# Editing an antibody against a type II secretion system F family protein

The target is a type II secretion system F family protein from Enterobacteriaceae, possibly a single domain of it.

Target sequence: HRFHAMLLRVALIGPLICAINSARYLRTLSILQSSGVPLLDGMNLSTESLNNLEIRQRLANAAENVRQGNSIHLSLEQTAIFPPKLLYMGA

Starting antibody Fv: VH: QVQLQQSGAELVKPGASVKLSCTPSGFSSGKLILQWVKQRPEQGLEWIGRILLILDLAKYDPKFQGKATITADTSSNTAYLQLSSLTSEDTAVYYCASTKIDRGKRIGMDYWGQGTTVTVSS VL: DIEMTQSPSSLGVSVGEKVTMSCKSSQNLYDDYYKENFLAWYQQKPGQSPKLLIYWASSRYSGVPDRFTGTGSGTDFTLTISSVKAEDLAVYYCQQDYGLHVTFGAGTKLELK

Here is the predicted structure of the unmutated complex.
């Protein structure tokens, strides 16, 4: 019972946390892009809108990859926090 | 005319709080980052933090965490700096400044307000 | 956290002299995405707000006289005034804005001898 409940919580909480943070990040980034904020600055500012430290670190790494010339889509995909469908729609 | 209008001088007692304002005028919609800078008498410039006005999204230098609160009223495009638990170390001129994005890049703090003097006296 | 070190803390000069002041950062300020060094120089005269002189290490802001020249890249930057005028007597601050976190140097005060 407890082992099965723990597995359910891990399986549900992890994807939920990623879904909430990914949606918030992409919405914030979209607002900043439409306001004329440059992409890299927008990525760094959008990361600041999140509270989860692990997700923030992965997104900071994604921003660094973009700084080095990598595509935004690949850089965000490598974070493993976005559902593939959501990234596809953002591309 | 591009301007950053700051609120008037404040004389306050130790332990109180004060809320300063900075209202931009004449800026294009792309100038949405305002910086707050502290300068104690005969001292250099200290960055307090910044705010992205359109999102009311603030960031602070760790030195000012807990001392300063930066907020925005997105309807009036006004930024606020609140200073809490005032001590004599908070006696300073407080500037707001804009960071301009030009040709897709930040160019620094191109416009500065006139400064607001806060004096904390016992 | 990026530290900015300015030297010297003060300079005594005569009108007409060439002046050079240094600013060093603890980290590289060159951004490969923007292709710029995020280093600015400000002038502050007594009783006034700071004024932007140089941005991107070497670009003069509008209205800044040609005698002001910014040079350098990466971690080492220099502000040069080719022929000092009395109106240039001020404190000069360097400032980094790499990654949207701002740090100022302690300033270099330019005084008459």
């Amino acid at each position: 019972h407890r082992f099965h409940a723990m597995l359910l919580r891990v399986a549900l909480i992890g994807p939920l946390i990623c879904a909430i943070n990914s949606a918030r990040y992409l919405r914030t980034l979209s607002i900043l892009q439409s306001s004329g904020v440059p992409l890299l600055d927008g990525m760094n500012l959008s990361t600041e809108s999140l509270n989860n430290l692990e997700i923030r670190q992965r997104l900071a790494n994604a921003a660094e990859n973009v700084r080095q010339g990598n595509s935004i889509h690949l850089s965000l995909e490598q974070t493993a926090i976005f559902p593939p469908k959501l990234l596809y729609m953002g591309a | 005319q591009v301007q950053l209008q700051q609120s008037g001088a404040e004389l306050v007692k130790p332990g109180a709080s004060v809320k300063l304002s900075c209202t931009p005028s004449g800026f294009s919609s792309g100038k949405l980052i305002l910086q707050w800078v502290k300068q104690r008498p005969e001292q250099g410039l200290e960055w307090i933090g910044r705010i992205l006005l359109i999102l009311d999204l603030a960031k602070y230098d760790p030195k000012f965490q807990g001392k300063a609160t930066i907020t925005a009223d997105t309807s009036s495009n006004t930024a606020y700096l609140q200073l809490s638990s005032l001590t004599s170390e908070d006696t300073a001129v407080y500037y707001c400044a804009s960071t301009k994005i030009d040709r897709g890049k930040r160019i620094g703090m191109d416009y500065w307000g006139q400064g607001t003097t806060v004096t904390v006296s016992s | 956290d990026i530290e900015m070190t300015q030297s010297p803390s003060s300079l005594g000069v005569s009108v007409g002299e060439k002046v050079t002041m240094s600013c060093k950062s603890s980290q590289n300020l060159y951004d490969d995405y923007y292709k710029e060094n995020f280093l600015a120089w400000y002038q502050q005269k007594p009783g006034q707000s700071p004024k932007l002189l140089i941005y991107w290490a070497s670009s003069r802001y509008s209205g800044v006289p040609d005698r002001f020249t910014g040079t350098g890249s990466g971690t080492d930057f220099t502000l040069t005034i080719s022929s000092v005028k009395a109106e240039d007597l001020a404190v000069y601050y360097c400032q980094q804005d790499y990654g949207l976190h701002v740090t100022f140097g302690a300033g270099t005060k330019l005084e008459l001898k």

Every structure and outcome we discuss is a model's prediction, and none has been measured in the lab. Each chain is numbered sequentially; H: and L: mark the antibody's heavy and light chains, and unprefixed residues are the target's.

## 1. L:D32S

We begin in CDR-L1, where L:Asp32 grazes the target's Arg67. With serine there, the mutant scores above the starting design and becomes our reference, the best so far. L:Ser32 brushes Arg67 and Gln68, and H:Ile54 now meets Ile31. A small, neutral side chain may suit this edge.

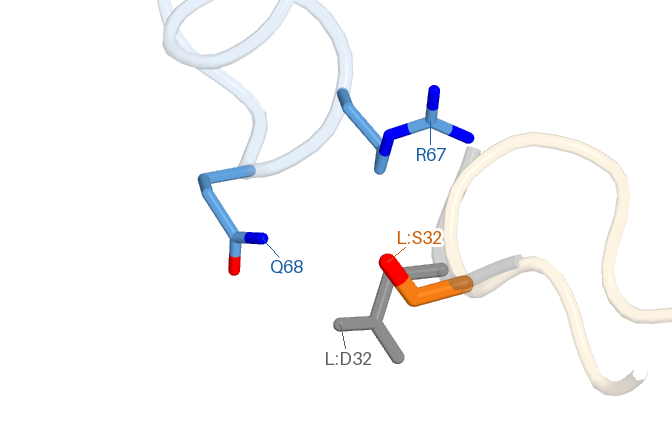
L:D32S beside Arg67 and Gln68, with the old side chain gray, the new one orange and target residues blue. In every panel, a dashed line is a polar contact in that particular model; the text counts only contacts that most of the models share.

## 2. H:R106S/L:Y33F/L:L100V

H:Arg106 forms a salt bridge with Asp41, L:Tyr33 rests against Leu40, Val66 and Arg67, and L:Leu100 lies on Asp41 and Leu45. This mutant is far less likely to bind, by the model, which cannot place it reliably. Losing the charge pair, the hydroxyl or some bulk could each matter.

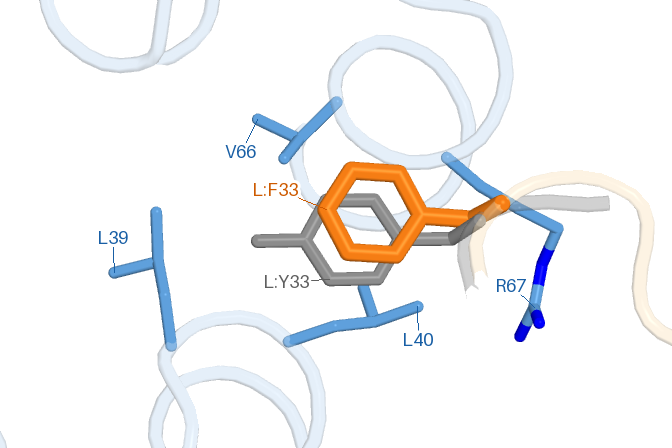
L:Y33F on the reference pose, near Leu39, Leu40, Val66 and Arg67.

## 3. H:L57G/H:G104A/L:S32D

H:Leu57 packs against Ser49, H:Gly104 skims Pro38, and L:Ser32 is changed back to aspartate. The prediction puts the mutant behind. H:Gly57 makes no lasting contact, and neighboring CDR-H2 leucines lose contacts with Ile31 and Leu32. Reduced packing and the undoing of our earlier edit probably both contribute.

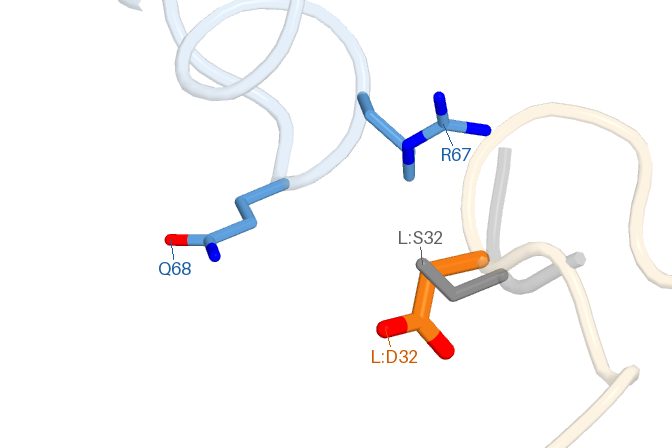
L:S32D beside Arg67 and Gln68.

## 4. H:G104M/H:I107P

In CDR-H3, H:Gly104 just reaches Pro38, while H:Ile107 has no regular partner. The mutant scores below the reference. Neither new residue holds on to the target, and H:Ile101 slides from Pro38 to Val37. Proline restricts the backbone and may reshape the loop.

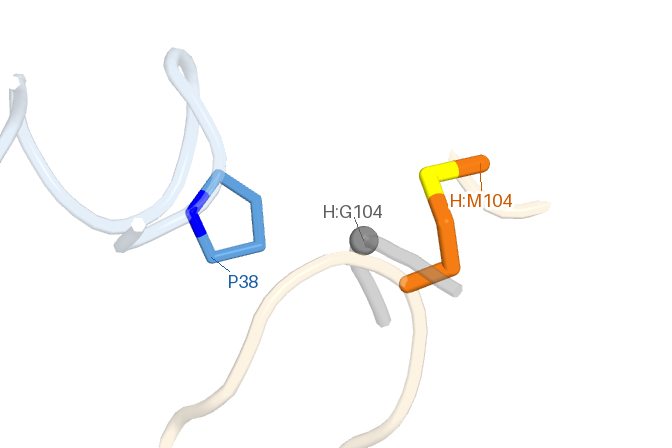
H:G104M near Pro38.

## 5. H:K31I/L:Y34F

H:Lys31, in CDR-H1, leans on Ser35. L:Tyr34 packs against Pro38, Leu40 and Asp41, hydrogen-bonding to the side chain and backbone of Asp41. The mutant comes out far behind in the prediction, with no dependable pose. Phenylalanine lacks the hydroxyl for such bonds, a plausible cause, though H:K31I may share the blame.

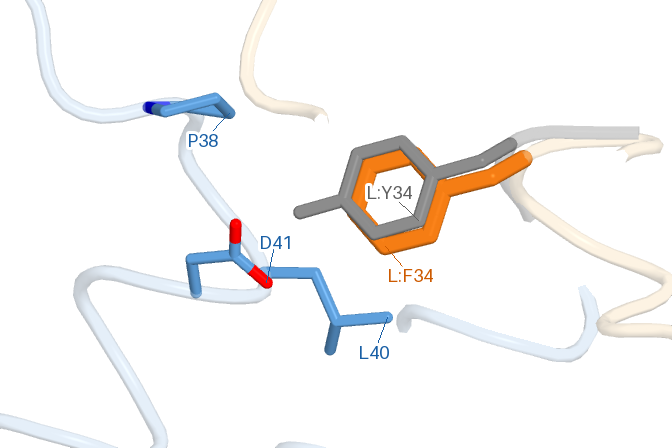
L:Y34F on the reference pose, near Pro38, Leu40 and Asp41.

## 6. L:S32R/L:Y34R

Now arginines replace L:Ser32, beside Arg67 and Gln68, and L:Tyr34, on Asp41. The mutant scores far below the reference and docks differently. L:Arg32 grazes Gly69, while L:Arg34 lies on Pro38 and bonds to the Gly36 backbone. It forms no salt bridge with Asp41, so an opposite charge seems a poor substitute for the ring's fit.

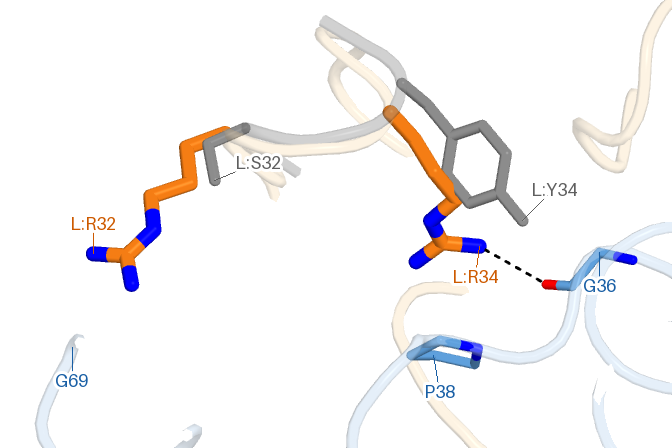
L:S32R/L:Y34R near Gly36, Pro38 and Gly69, with the old binder laid onto the new pose.

## 7. H:D102N

H:Asp102, in CDR-H3, has no stable contact with the target, and asparagine keeps its shape without the charge. By the model, the mutant is much less likely to bind, and its placement is uncertain. Contacts do not explain this; perhaps the charge helps organize the loop in this sequence.

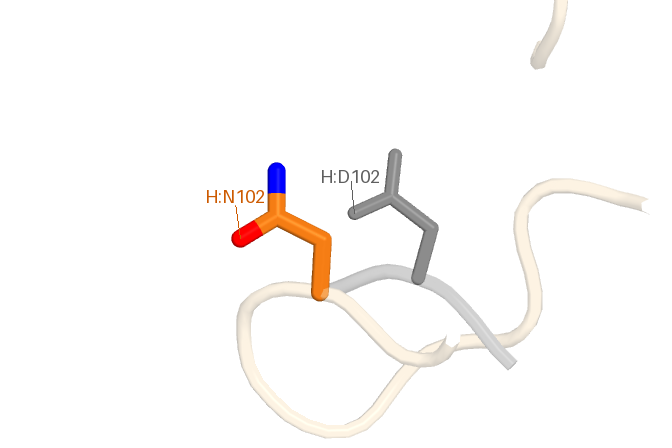
H:D102N, with no target residue close enough to draw.

## 8. H:G104H/L:Y33D/L:L100G

These edits replace H:Gly104 near Pro38, L:Tyr33 on Leu40, Val66 and Arg67, and L:Leu100 on Asp41 and Leu45. The mutant falls far behind in the prediction, without a convincing pose. Aspartate beside nonpolar side chains and glycine in place of leucine probably both sacrifice packing.

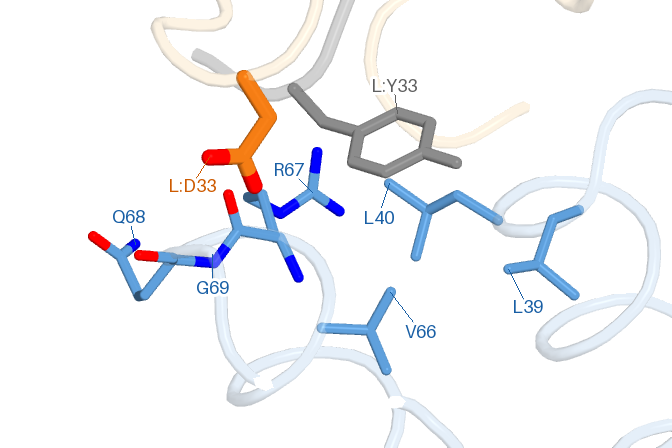
L:Y33D on the reference pose, near Leu39, Leu40 and Val66 through Gly69.

## 9. H:R106S/L:Y34H

Both old residues, H:Arg106 and L:Tyr34, hold Asp41. The mutant scores well below the reference, and the model settles on no arrangement. Serine has no charge and histidine is shorter than tyrosine, so Asp41 may lose its partners on both chains.

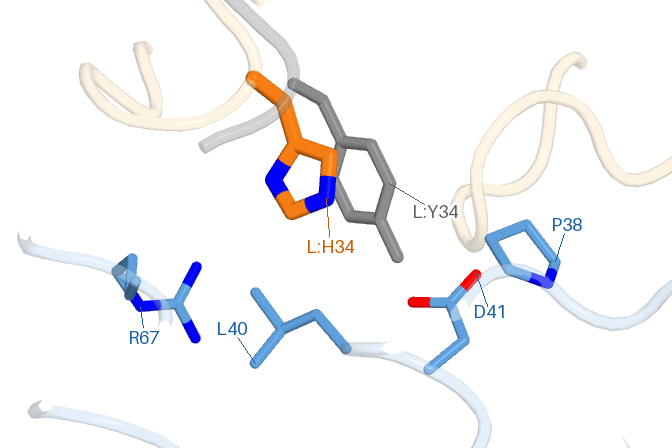
L:Y34H on the reference pose, near Pro38, Leu40, Asp41 and Arg67.

## 10. H:R50S/L:Y33L/L:L100S

H:Arg50, in CDR-H2, pairs with Glu48; L:Tyr33 and L:Leu100 cover Leu40 and Leu45, respectively. Binding is far less likely, by the model, and no trustworthy pose emerges. A salt bridge, a ring and a nonpolar side chain go together, so we cannot divide the cost.

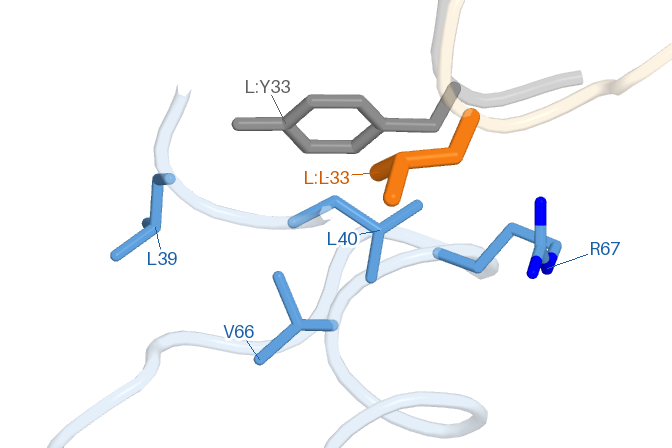
L:Y33L on the reference pose, near Leu39, Leu40, Val66 and Arg67.

## 11. L:Y33L

Here is the same edit to L:Tyr33 alone, at its site on Leu40, Val66 and Arg67. The mutant scores far below the reference and again lacks a reliable pose. Being hydrophobic is apparently not enough: the site seems to need tyrosine's flat ring, its hydroxyl, or both.

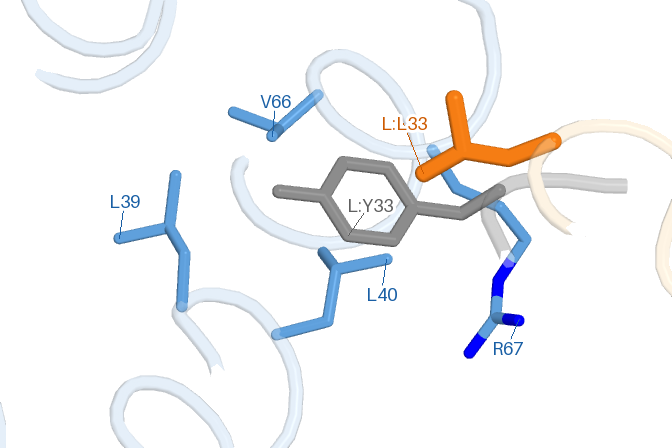
L:Y33L alone, near Leu39, Leu40, Val66 and Arg67.

## 12. H:I101V/H:K105F/L:Y98Q

H:Ile101 packs against Pro38, H:Lys105 skims it, and L:Tyr98, in CDR-L3, brushes Arg67. In the prediction this mutant comes out far behind, with its position unresolved. Shortening the isoleucine may loosen the packing, but either of the other edits could be responsible.

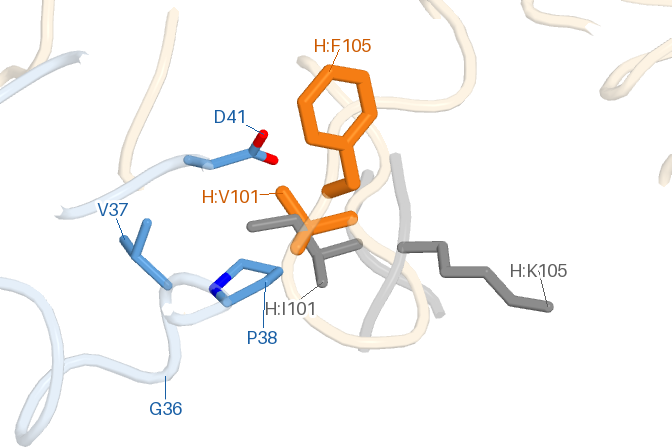
H:I101V/H:K105F on the reference pose, near Gly36, Val37, Pro38 and Asp41.

## 13. H:I54S/H:K105Q

H:Ile54 sits on Ile31, and H:Lys105 lies at the edge of Pro38. The model finds the mutant far less likely to bind and offers no firm pose. Serine gives up nonpolar contact. Still, both mutants lacking H:Lys105 fare badly, so its charge may matter more than its light touch suggests.

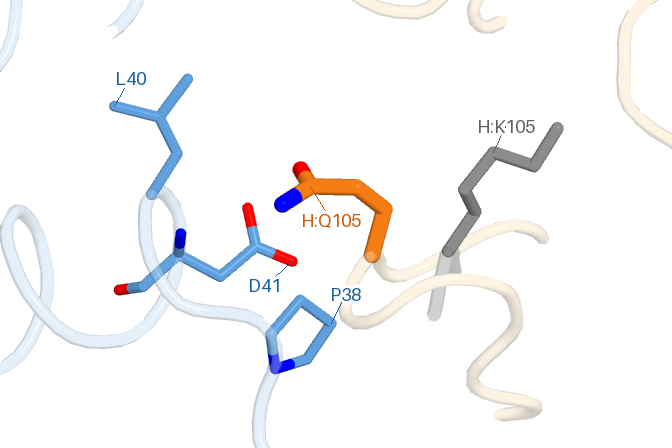
H:K105Q on the reference pose, near Pro38, Leu40 and Asp41.

## 14. H:R106M/L:Y34N

We return to H:Arg106 and L:Tyr34, the polar partners of Asp41. The mutant scores far below the reference. H:Met106 packs against Pro38 and Asp41 but cannot form a salt bridge, and L:Asn34 only grazes Leu40. H:Arg50 loses Glu48, and L:Asp97 now sits near Asp41, like charge against like. Packing alone probably cannot satisfy that carboxylate.

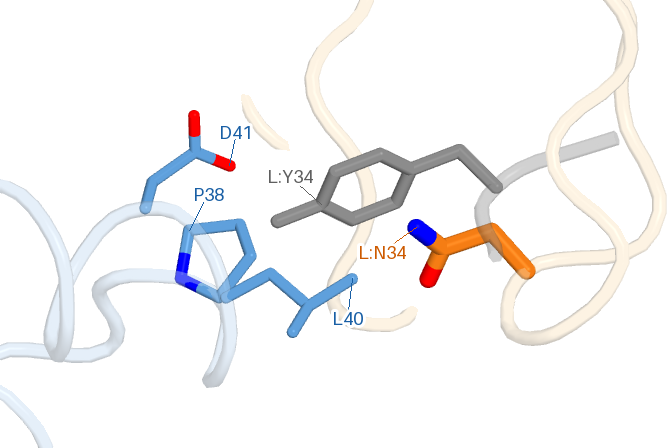
L:Y34N near Pro38, Leu40 and Asp41.

## 15. H:D102N/H:G104M/L:G99S

H:Asp102 and L:Gly99 have no lasting target contact, and H:Gly104 skims Pro38. This mutant comes out ahead in the prediction, and all three edits enter the reference. H:Asn102 packs against Gly36, H:Met104 brushes Pro38, and H:Ile101 moves from Pro38 to Val37, while L:Ser99 stays off the target and CDR-H2 sheds some packing.

Recall that H:D102N did very badly alone, and H:G104M lost ground alongside H:I107P. Together these edits may settle CDR-H3 differently against the target's loop, but none can claim the credit.

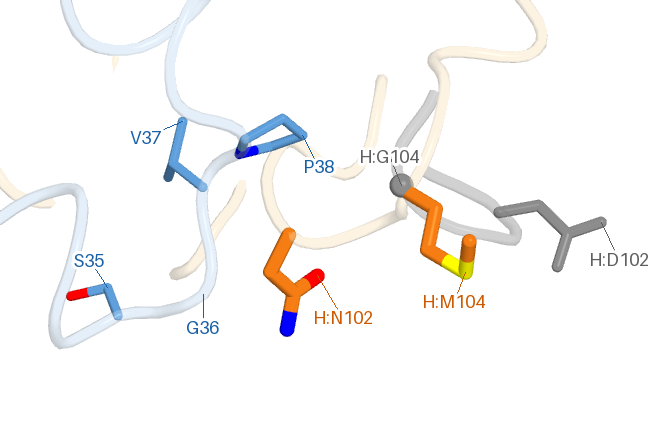
H:D102N/H:G104M near Ser35 through Pro38, with the old binder laid onto the new pose.

## 16. H:L52I/H:N102T/L:D31R

In this reference, H:Leu52 touches Leu45, H:Asn102 touches Gly36, and L:Asp31 forms a salt bridge with Arg67. The mutant is far less likely to bind, by the model, and the pose shifts. H:Ile52 keeps Leu45, but H:Thr102 only grazes Ser35 and Gly36. L:Arg31 pairs with Asp41, while H:Arg106 loses that bridge and L:Ser32 loses its bond to the Arg67 backbone. The charge reversal plausibly pulls the interface out of register.

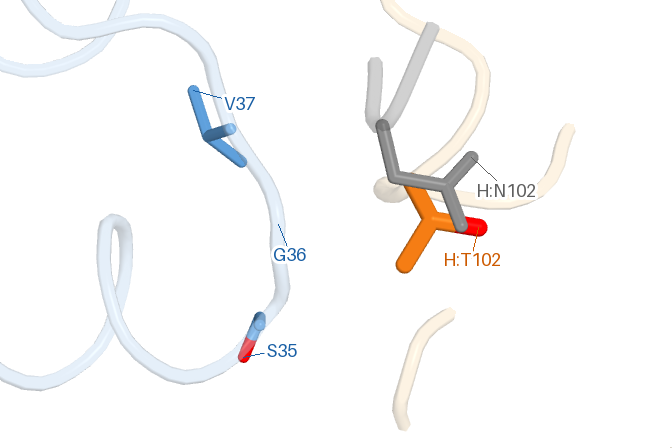
H:N102T near Ser35, Gly36 and Val37.

## 17. L:H101S

L:His101, in CDR-L3, makes no consistent contact with the target. The mutant scores about level with the reference, and the edit is not kept. Serine makes no steady contact either, suggesting a position with some tolerance.

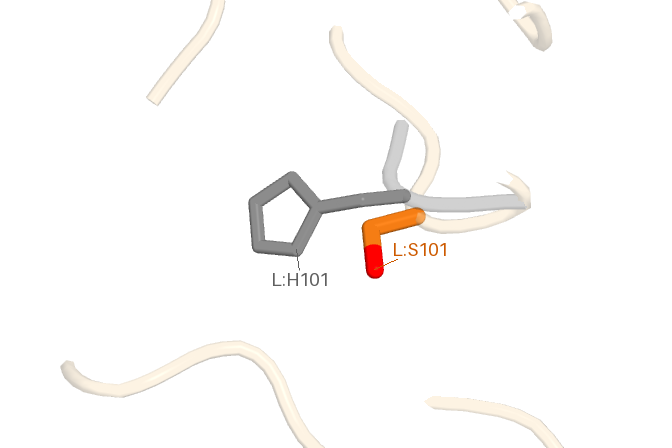
L:H101S, with no target residue close enough to draw.

## 18. H:G30S/H:K31T

In CDR-H1, H:Gly30 has no regular partner and H:Lys31 leans on Ser35. The mutant scores above the reference, and both edits stay. H:Thr31 hydrogen-bonds to the Ser35 backbone, which the isoleucine side chain tried earlier could not do. That bond may explain the gain, though H:Ser30, without a target contact, could also steady the loop.

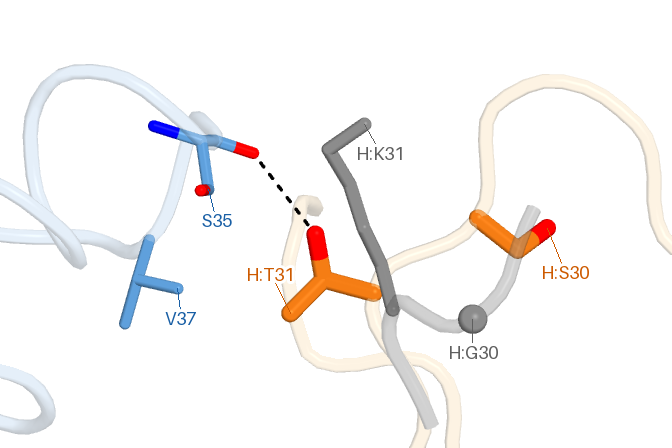
H:G30S/H:K31T near Ser35 and Val37.

## What this target wants

The best design carries H:G30S/H:K31T/H:D102N/H:G104M/L:D32S/L:G99S. It comes out far ahead of the start in the prediction, with a confidently modelled interface.

Final antibody Fv: VH: QVQLQQSGAELVKPGASVKLSCTPSGFSSSTLILQWVKQRPEQGLEWIGRILLILDLAKYDPKFQGKATITADTSSNTAYLQLSSLTSEDTAVYYCASTKINRMKRIGMDYWGQGTTVTVSS VL: DIEMTQSPSSLGVSVGEKVTMSCKSSQNLYDSYYKENFLAWYQQKPGQSPKLLIYWASSRYSGVPDRFTGTGSGTDFTLTISSVKAEDLAVYYCQQDYSLHVTFGAGTKLELK

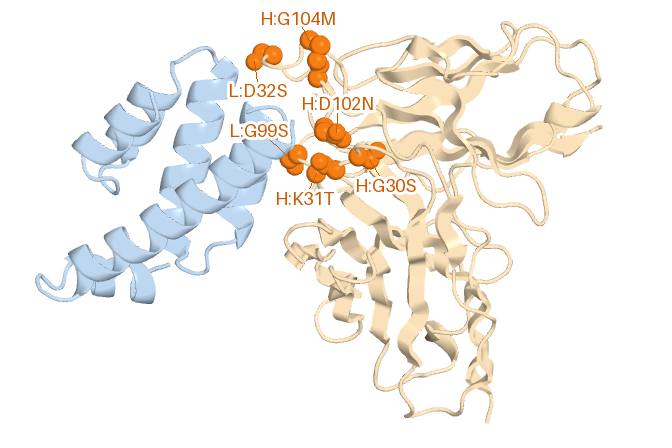
The final complex, with the target pale blue, the binder pale orange and side chains that differ from the start as orange spheres.

The predictions favor tyrosines in CDR-L1: L:Tyr33 against Leu40, Val66 and Arg67, and L:Tyr34 across Pro38 and Leu40, bonding to Asp41. The evidence is cleanest for L:Tyr33, since L:Tyr34 is never edited alone.

They also favor complementary charges: H:Arg106 for Asp41, H:Arg50 and H:Lys59 for Glu48, and L:Asp31 for Arg67, which L:Tyr98 also engages. Nonpolar side chains fill in, with H:Leu55 on Ile31 and Leu32, H:Leu57 on Glu48 and Ser49, H:Ile101 on Val37, and L:Leu100 on Asp41 and Leu45. Around the edge, compact polar residues fit: H:Thr31 and L:Ser32 bond to the backbones of Ser35 and Arg67, and H:Asn102 meets Gly36, though only with its companion edits.

By the model, we should avoid replacing those tyrosines, stripping Asp41 of its partners, putting arginines into CDR-L1, shrinking the packing residues, and assuming that a CDR-H3 residue with little contact is free to change.